# Notes on a minibinder for ribokinase: a greasy groove with charges at its rim

The target is a ribokinase from an unclassified Chloroflexota bacterium, an enzyme of the family that phosphorylates ribose. The binder is a 65-residue minibinder.

The site poses a mixed chemical problem. The target offers apolar surface in two areas, one around V162, P163, A168 and V173, the other around F205 and W214. Charged residues sit among them: E175, D169, R206 and D218. A binder has to cover the apolar parts without leaving the charges unanswered.

The starting binder lays its strand 1 along the target strand holding V173 and E175, and M13 pairs with both through backbone hydrogen bonds. F10, F12 and V15 from that strand, V21 from strand 2, and F45 and F48 from helix 1 supply apolar contacts. R26 and R63 form salt bridges with the target's E175 and D169.

Structures and binding effects here are both computed, the effects being judged from the modelled complexes; nothing was measured.

Target sequence: MIIVLGRPALALPPASLPPASPPLAPRTHRDDTRGFDGRDGLDGLGALVAVATAGTGAAVQLVGSVGDDREGDEVIIRLGRAGVGHAALLRDPAGRTPVTGLEREPVPRLDAQDVELGLRYLSEVRVLVLAEPLDGEAQAVALEGARYHGAEVVALVTSGSVPDPDLADAGTVLEAPPEDLEAFVQVVARYAAGMEAGKSAAEAFREATDAVGWERADA

Starting binder sequence: MRRRRLKNPFMFMRVSEGEGVVLAVRGRDDDGEVVDIEEYEIKSFEEFLEVRERLRRRVEELRRR

A model of the two together, with the target as the first chain:
Amino acid sequence: MIIVLGRPALALPPASLPPASPPLAPRTHRDDTRGFDGRDGLDGLGALVAVATAGTGAAVQLVGSVGDDREGDEVIIRLGRAGVGHAALLRDPAGRTPVTGLEREPVPRLDAQDVELGLRYLSEVRVLVLAEPLDGEAQAVALEGARYHGAEVVALVTSGSVPDPDLADAGTVLEAPPEDLEAFVQVVARYAAGMEAGKSAAEAFREATDAVGWERADA
Amino acid sequence: MRRRRLKNPFMFMRVSEGEGVVLAVRGRDDDGEVVDIEEYEIKSFEEFLEVRERLRRRVEELRRR
Repeated sequence: MIIVLGRPALALPPASLPPASPPLAPRTHRDDTRGFDGRDGLDGLGALVAVATAGTGAAVQLVGSVGDDREGDEVIIRLGRAGVGHAALLRDPAGRTPVTGLEREPVPRLDAQDVELGLRYLSEVRVLVLAEPLDGEAQAVALEGARYHGAEVVALVTSGSVPDPDLADAGTVLEAPPEDLEAFVQVVARYAAGMEAGKSAAEAFREATDAVGWERADA
Repeated sequence: MRRRRLKNPFMFMRVSEGEGVVLAVRGRDDDGEVVDIEEYEIKSFEEFLEVRERLRRRVEELRRR
């Protein structure tokens, strides 16, 4: 299975959405699963990668935290609809679930104990994707967990950042673009899925980049 | 090309619609500033394998004194 470590966010505040209106006409076969952002109303790099990974058909768990709030409940519903496992997604009653475009503090905790718990009870971990910075102790627990499982490590970093040397040496480092994350998220998801299926990192990367096709688009 | 010595050099990849696939080496210079070096835009899988191996060796050289 693939584990993604990162705190999810809600892309659209639930309170700002109109209630689901009754249909004005008989129900049709209209499916609008990509009408707003193609990410099921979720945000946060970890959640975006986890949803894309589920979309490949690979087994994926999101390890992270949400607040004990309505926004956290909505995140969990949306992860479930996307096919992302969230049994190791924790609730922090002192934290507030992030919502894109809103200032919400404090962010939910994700410390070393949380990471250890999320990794301890999972079996057959083949890939660990670190989708956000962790404090040094939490990072050490994550890397130890990956070593225990013999898992491949994928570190996602923001533009211009420098990961801790132990993280940089533990696996593949992928720098996210500052905007337009869609192509990046799909590459990460397919890369992780390929390695979960037993492909070498080089083969998984080849397939991930071919599958989204952006080299061809530049011709 | 000659490069400055870098602290904690590492290889990384960027992936975006505008740039495609880029392999690079990053580290800190003597003043502690973050420096990107050895950037290569990858156009094929064969080039990816070649550049990846070259940059892995480059990182090892930069770490050795």

## Step 1: R28Y

The first mutation is R28Y, in strand 2 of the binder. R28 makes only light contact with the target's V162. In comparison to the best design so far, here the starting binder, the R28Y binder shows a large predicted loss of affinity, so R28 stays. The model gives no reliable placement for Y28. The mutation trades a positive charge for an aromatic ring, but the light contact R28 makes does not explain so large a loss.

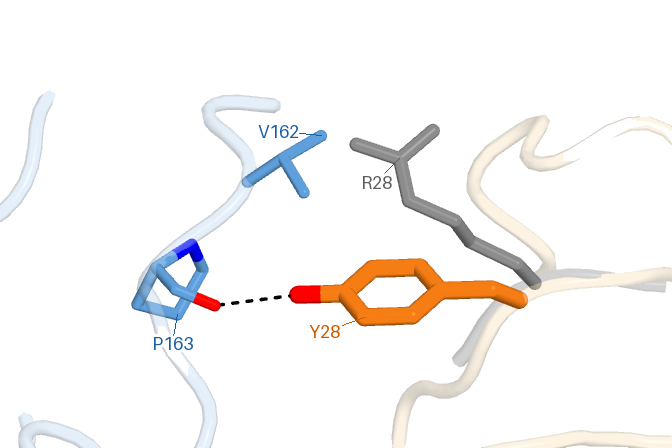
R28Y in close-up, with the old side chain gray, the new one orange, and target residues V162 and P163 blue. Dashes in these pictures mark polar contacts in a single prediction; some don't hold up in repeat predictions, and the text doesn't count them.

## Step 2: R14E

R14E reverses a charge in strand 1. R14 lies against the target's E175. Once R14E is introduced, the binder becomes a much weaker binder by prediction, and R14 is kept. No dependable position emerges for E14. A likely reason is charge: glutamate would bring a second negative group towards E175, where arginine brings a positive one.

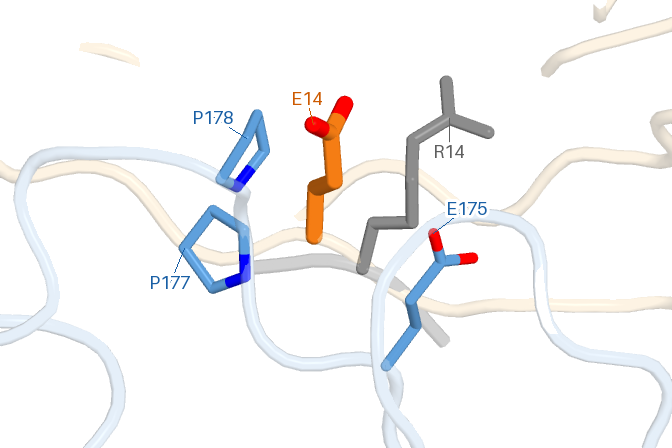
R14E in close-up, with target residues E175, P177 and P178.

## Step 3: G20M

G20M puts a long side chain on strand 2, where glycine has none. G20 just grazes the target's W214. Entry for G20M: relative to the best design so far, predicted binding deteriorates sharply, and G20 remains. M20 finds no lasting contact with the target. Perhaps the added bulk is poorly accommodated here, since it gains nothing from the nearby tryptophan.

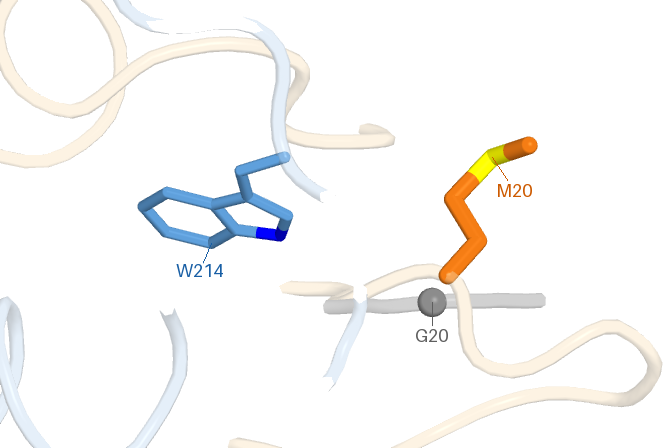
G20M in close-up, with target residue W214.

## Step 4: M13I

M13I changes the middle of strand 1. M13 forms backbone hydrogen bonds with the target's V173 and E175, while its side chain rests on L174 and F205. In comparison to the best design so far, the M13I binder shows a predicted gain in affinity, and it becomes the new best. I13 keeps every one of those contacts, and F45 on helix 1 now also reaches W214. Isoleucine, branched close to the backbone, generally suits strands better than flexible methionine, which may help; the contacts at position 13 itself do not account for the gain.

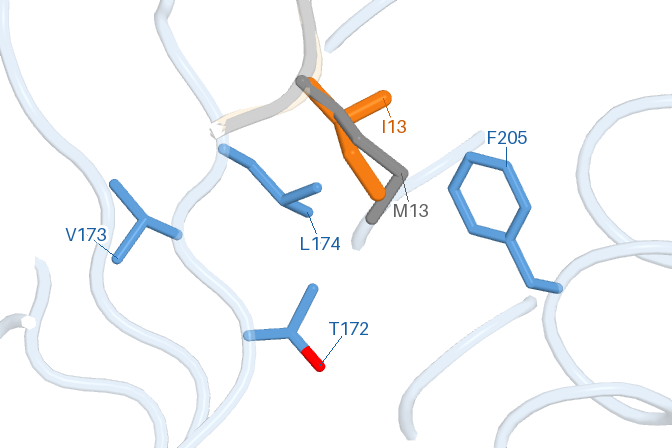
M13I in close-up, with target residues T172, V173, L174 and F205.

## Step 5: R26K

With I13 in place, R26K tests a strand 2 residue with several roles. R26 covers the target's G160 and V162, hydrogen-bonds to the backbone of S161 and forms a salt bridge with E175. Once R26K is introduced, the binder is predicted to become far weaker, so R26 stays. K26 holds no stable contact with the target. Lysine keeps the positive charge, so charge alone seems not to be enough; arginine's larger, flatter head group can serve several partners at once.

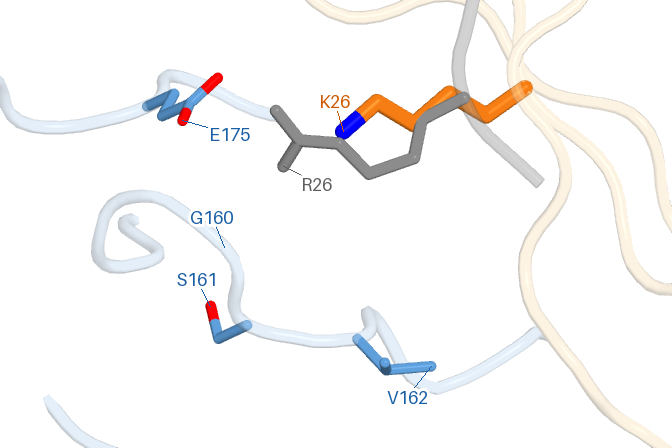
R26K in close-up, with target residues G160, S161, V162 and E175.

## Step 6: R26G

R26G removes the same side chain altogether, and with it the means of making the salt bridge to E175, the hydrogen bond to S161 and the cover over G160 and V162. Entry for R26G: relative to the best design so far, predicted binding deteriorates greatly, and R26 is retained. The position of G26 against the target cannot be read with confidence. The simplest inference is that glycine has nothing with which to replace the arginine's contacts.

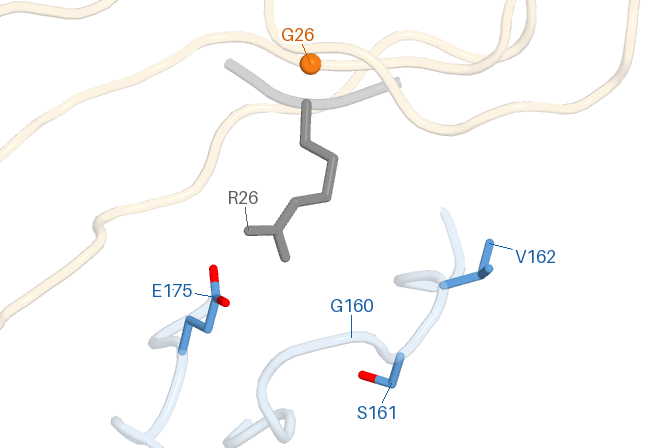
R26G in close-up, with target residues G160, S161, V162 and E175.

## Step 7: V21A

V21A trims a strand 2 side chain that sits against the target's F205, T209 and W214. In comparison to the best design so far, the V21A binder shows a large predicted loss of affinity, and V21 is kept. A21 still meets F205 but no longer T209 or W214. Elsewhere, I42 and F45 lose W214 and F10 loses V173, while V15 picks up W214. Alanine is probably too small to fill the space, and the surrounding contacts shift with it.

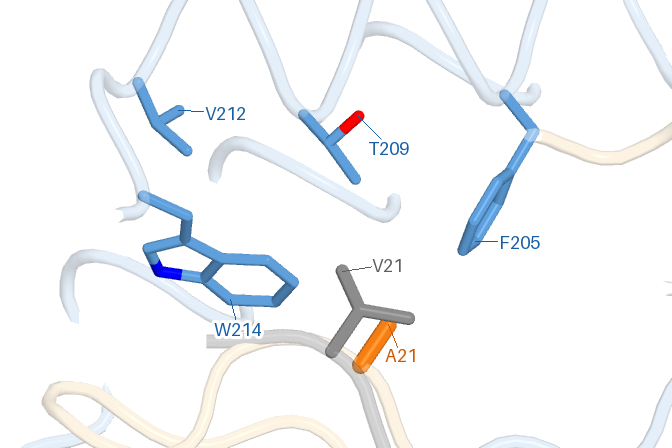
V21A in close-up, with target residues F205, T209, V212 and W214.

## Step 8: F48Y

F48Y adds a hydroxyl to an aromatic ring on helix 1. In the best design so far, F48 rests against the target's F205 and W214. Once F48Y is introduced, the binder is predicted to become a tighter binder, and Y48 is carried forward alongside I13. Y48 touches the same two residues. The aromatic ring is preserved, and the hydroxyl may be welcome if it stays near water, but the unchanged contacts do not explain the gain.

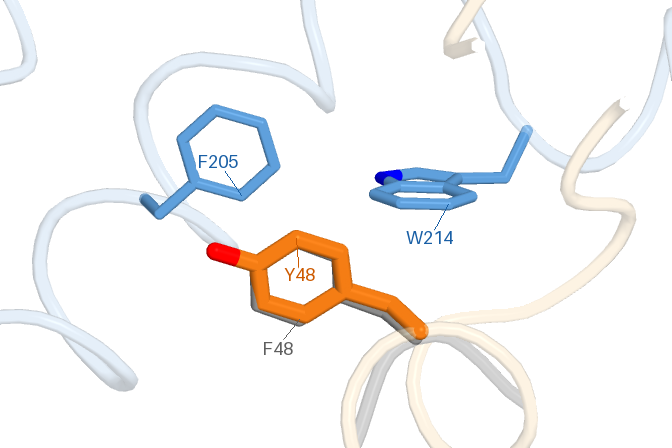
F48Y in close-up, with target residues F205 and W214.

## Step 9: V21D

V21D returns to strand 2, now with Y48 present. V21 again covers F205, T209 and W214 of the target. Entry for V21D: relative to the best design so far, predicted binding deteriorates severely, and V21 stays. D21 has no trustworthy placement. A negative charge is costly to bury against aromatic side chains, which probably weighs against aspartate.

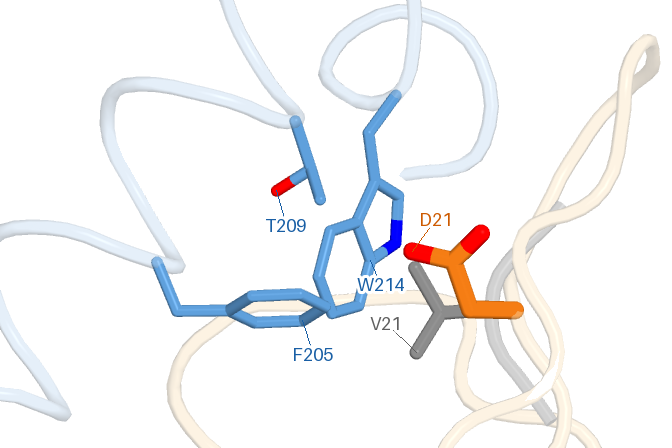
V21D in close-up, with target residues F205, T209 and W214.

## Step 10: V21G

V21G takes the side chain away entirely, giving up what valine offers to F205, T209 and W214. In comparison to the best design so far, the V21G binder shows a large loss of affinity in the prediction, and V21 remains. The model does not settle on a clear arrangement for G21. As with alanine, lost apolar volume is the likely problem.

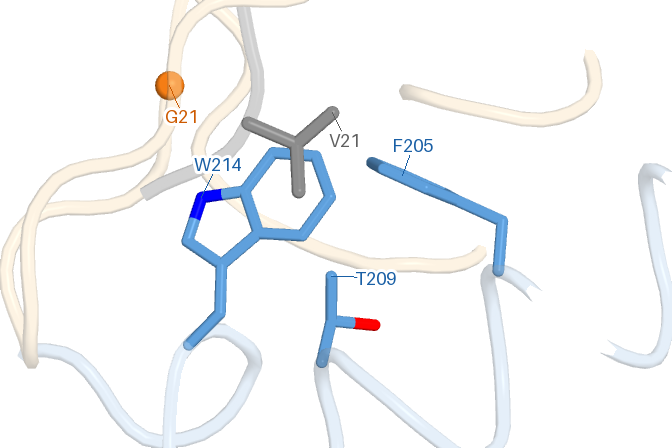
V21G in close-up, with target residues F205, T209 and W214.

## Step 11: R14L

R14L revisits the strand 1 arginine that lies against the target's E175, this time with a neutral, apolar side chain. Once R14L is introduced, the binder becomes a much weaker one by prediction, and R14 is kept. L14 cannot be placed reliably. Leucine offers E175 no positive charge, and neither did glutamate, so the inference is that this position wants one.

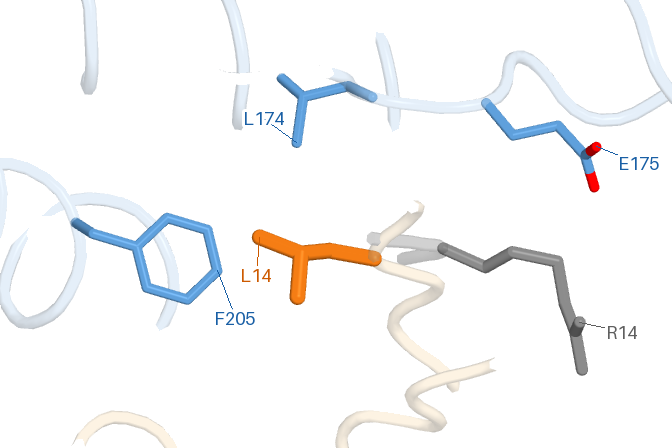
R14L in close-up, the variant laid onto the earlier design's pose, with target residues L174, E175 and F205.

## Step 12: R26L

R26L swaps the other arginine facing E175 for leucine. R26 still covers G160 and V162, bonds to the backbone of S161 and pairs with E175. Entry for R26L: relative to the best design so far, predicted binding deteriorates by a wide margin, and R26 stays. L26 has no well-defined pose. Leucine has bulk, but it can form neither the salt bridge nor the hydrogen bond, which probably explains much of the loss.

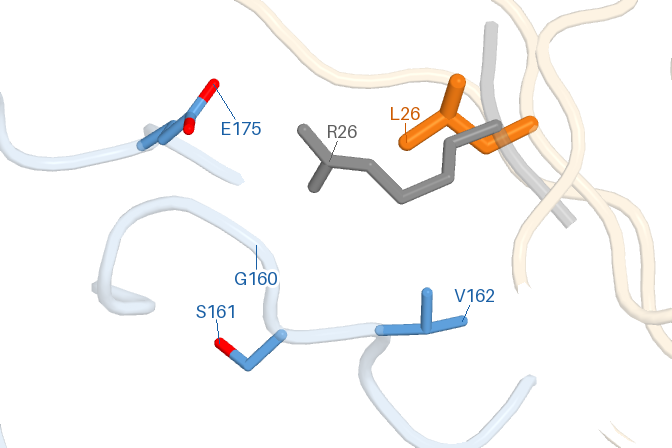
R26L in close-up, with target residues G160, S161, V162 and E175.

## Step 13: G27Y

G27Y places a large aromatic side chain on strand 2. G27 comes only marginally into contact with the target's V162. In comparison to the best design so far, the G27Y binder shows a large predicted loss of affinity, and G27 is retained. Y27's position remains uncertain. Bulk may be unwelcome here, though the contacts cannot confirm it.

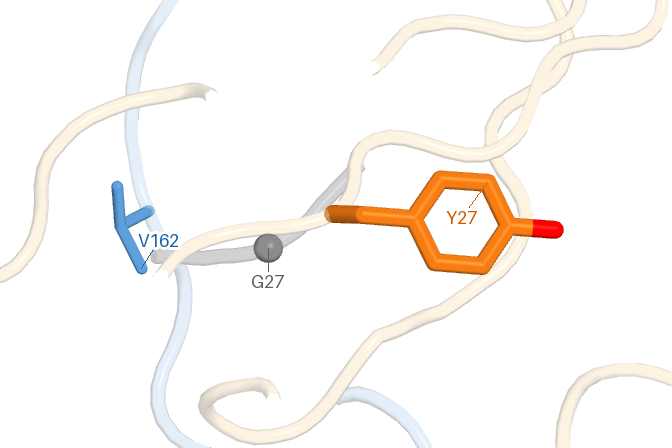
G27Y in close-up, with target residue V162.

## Step 14: K43I

K43I replaces a charged loop residue with an apolar one. K43 lightly touches the target's W214 and D218. Once K43I is introduced, the binder is predicted to become a weaker binder, and K43 stays. I43 has only a faint contact, with E215. Losing a positive charge near the acidic D218 is a plausible cause.

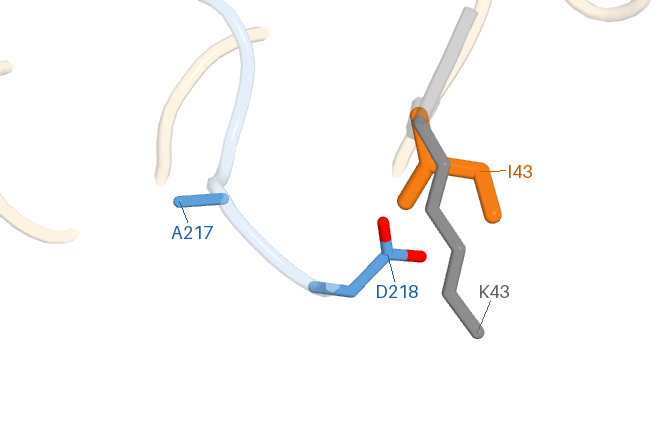
K43I in close-up, with target residues A217 and D218.

## Step 15: N8Q

N8Q lengthens a loop side chain while keeping its amide. N8 rests on the target's P165. Entry for N8Q: relative to the best design so far, predicted binding persists essentially unchanged, and N8 is kept. Q8 leaves P165 and lies against V162 instead. One modest apolar contact seems to stand in for another.

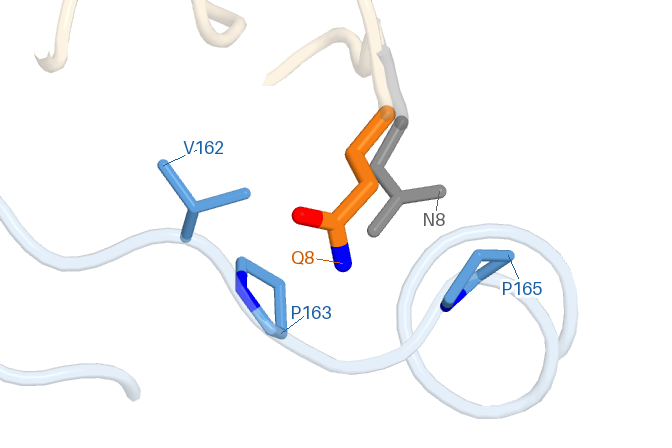
N8Q in close-up, with target residues V162, P163 and P165.

## Step 16: F10W

F10W enlarges an aromatic residue on strand 1. F10 packs among the target's V162, P163, A168 and V173. In comparison to the best design so far, the F10W binder shows a large predicted loss of affinity, and F10 stays. W10 keeps all but V173. Meanwhile R26 loses G160, V162 and its hydrogen bond to the backbone of S161. The larger ring system may not fit without disturbing its surroundings.

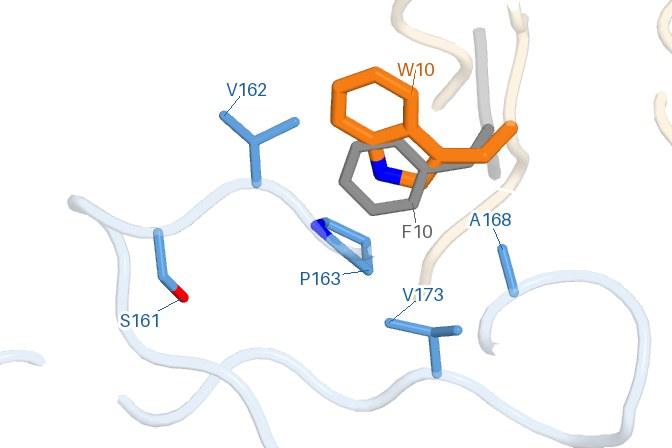
F10W in close-up, with target residues S161, V162, P163, A168 and V173.

## Step 17: F45Y

F45Y adds a hydroxyl on helix 1. F45 contacts the target's A202, R206 and W214. Once F45Y is introduced, the binder is predicted to become weaker, and F45 is retained. Y45 keeps A202 and R206 and gains a hydrogen bond to the backbone of A202, but W214 is lost. The new polar contact apparently does not repay that loss.

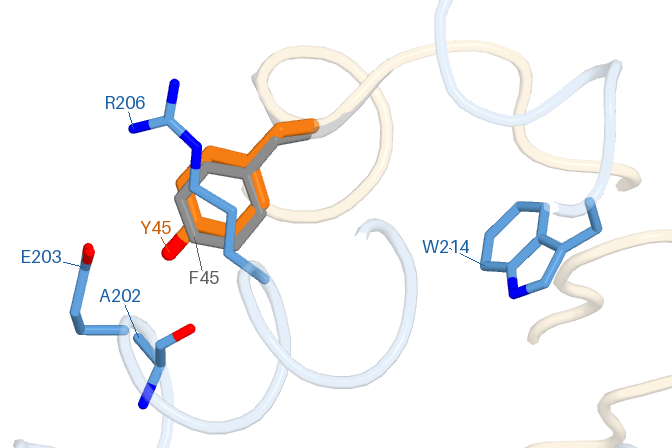
F45Y in close-up, with target residues A202, E203, R206 and W214.

## Step 18: F45E

F45E puts a negative charge where the phenylalanine meets A202, R206 and W214. Entry for F45E: relative to the best design so far, predicted binding deteriorates, and F45 stays. E45 forms a salt bridge with R206 but gives up A202 and W214. Y48 gains A202, while R14 loses E175. One matched charge seems not to make up for the missing aromatic surface.

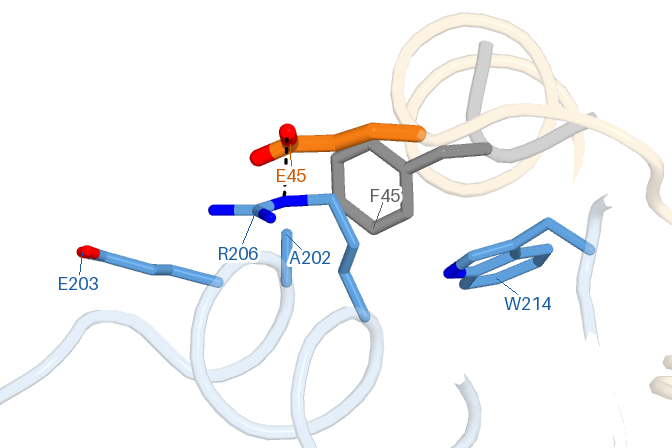
F45E in close-up, with target residues A202, E203, R206 and W214.

## The final design

The overall best is the binder carrying M13I and F48Y, predicted to bind far better than the start.

Final binder sequence: MRRRRLKNPFMFIRVSEGEGVVLAVRGRDDDGEVVDIEEYEIKSFEEYLEVRERLRRRVEELRRR

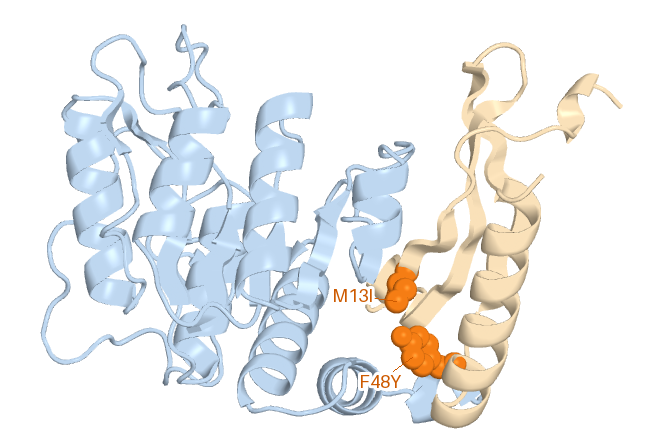
The whole final complex, with the target pale blue, the binder pale orange, and the side chains that differ from the start, I13 and Y48, as orange spheres.

## What this target wants from a binder

The predictions favor an apolar core with arginines answering the target's acids. In strand 1, F10 suits the pocket of V162, P163, A168 and V173, and tryptophan is too disruptive there. Position 13 favors isoleucine over methionine. Position 21 wants valine's apolar volume against F205, T209 and W214; alanine, glycine and aspartate all fail badly in the model.

On helix 1, position 45 favors phenylalanine, whose contact with W214 is missing in both variants tried. Position 48 favors tyrosine, for reasons the contacts leave open.

Near E175, keep arginine at both 14 and 26. At 26 even lysine is a poor substitute, so the head group appears to matter as well as the charge. K43 is worth keeping near D218, and R28 too, though its role is less clear. Position 8 tolerates either asparagine or glutamine.

The predictions advise against large side chains at G20 and G27, and against trading apolar contact with W214 for a single new polar one.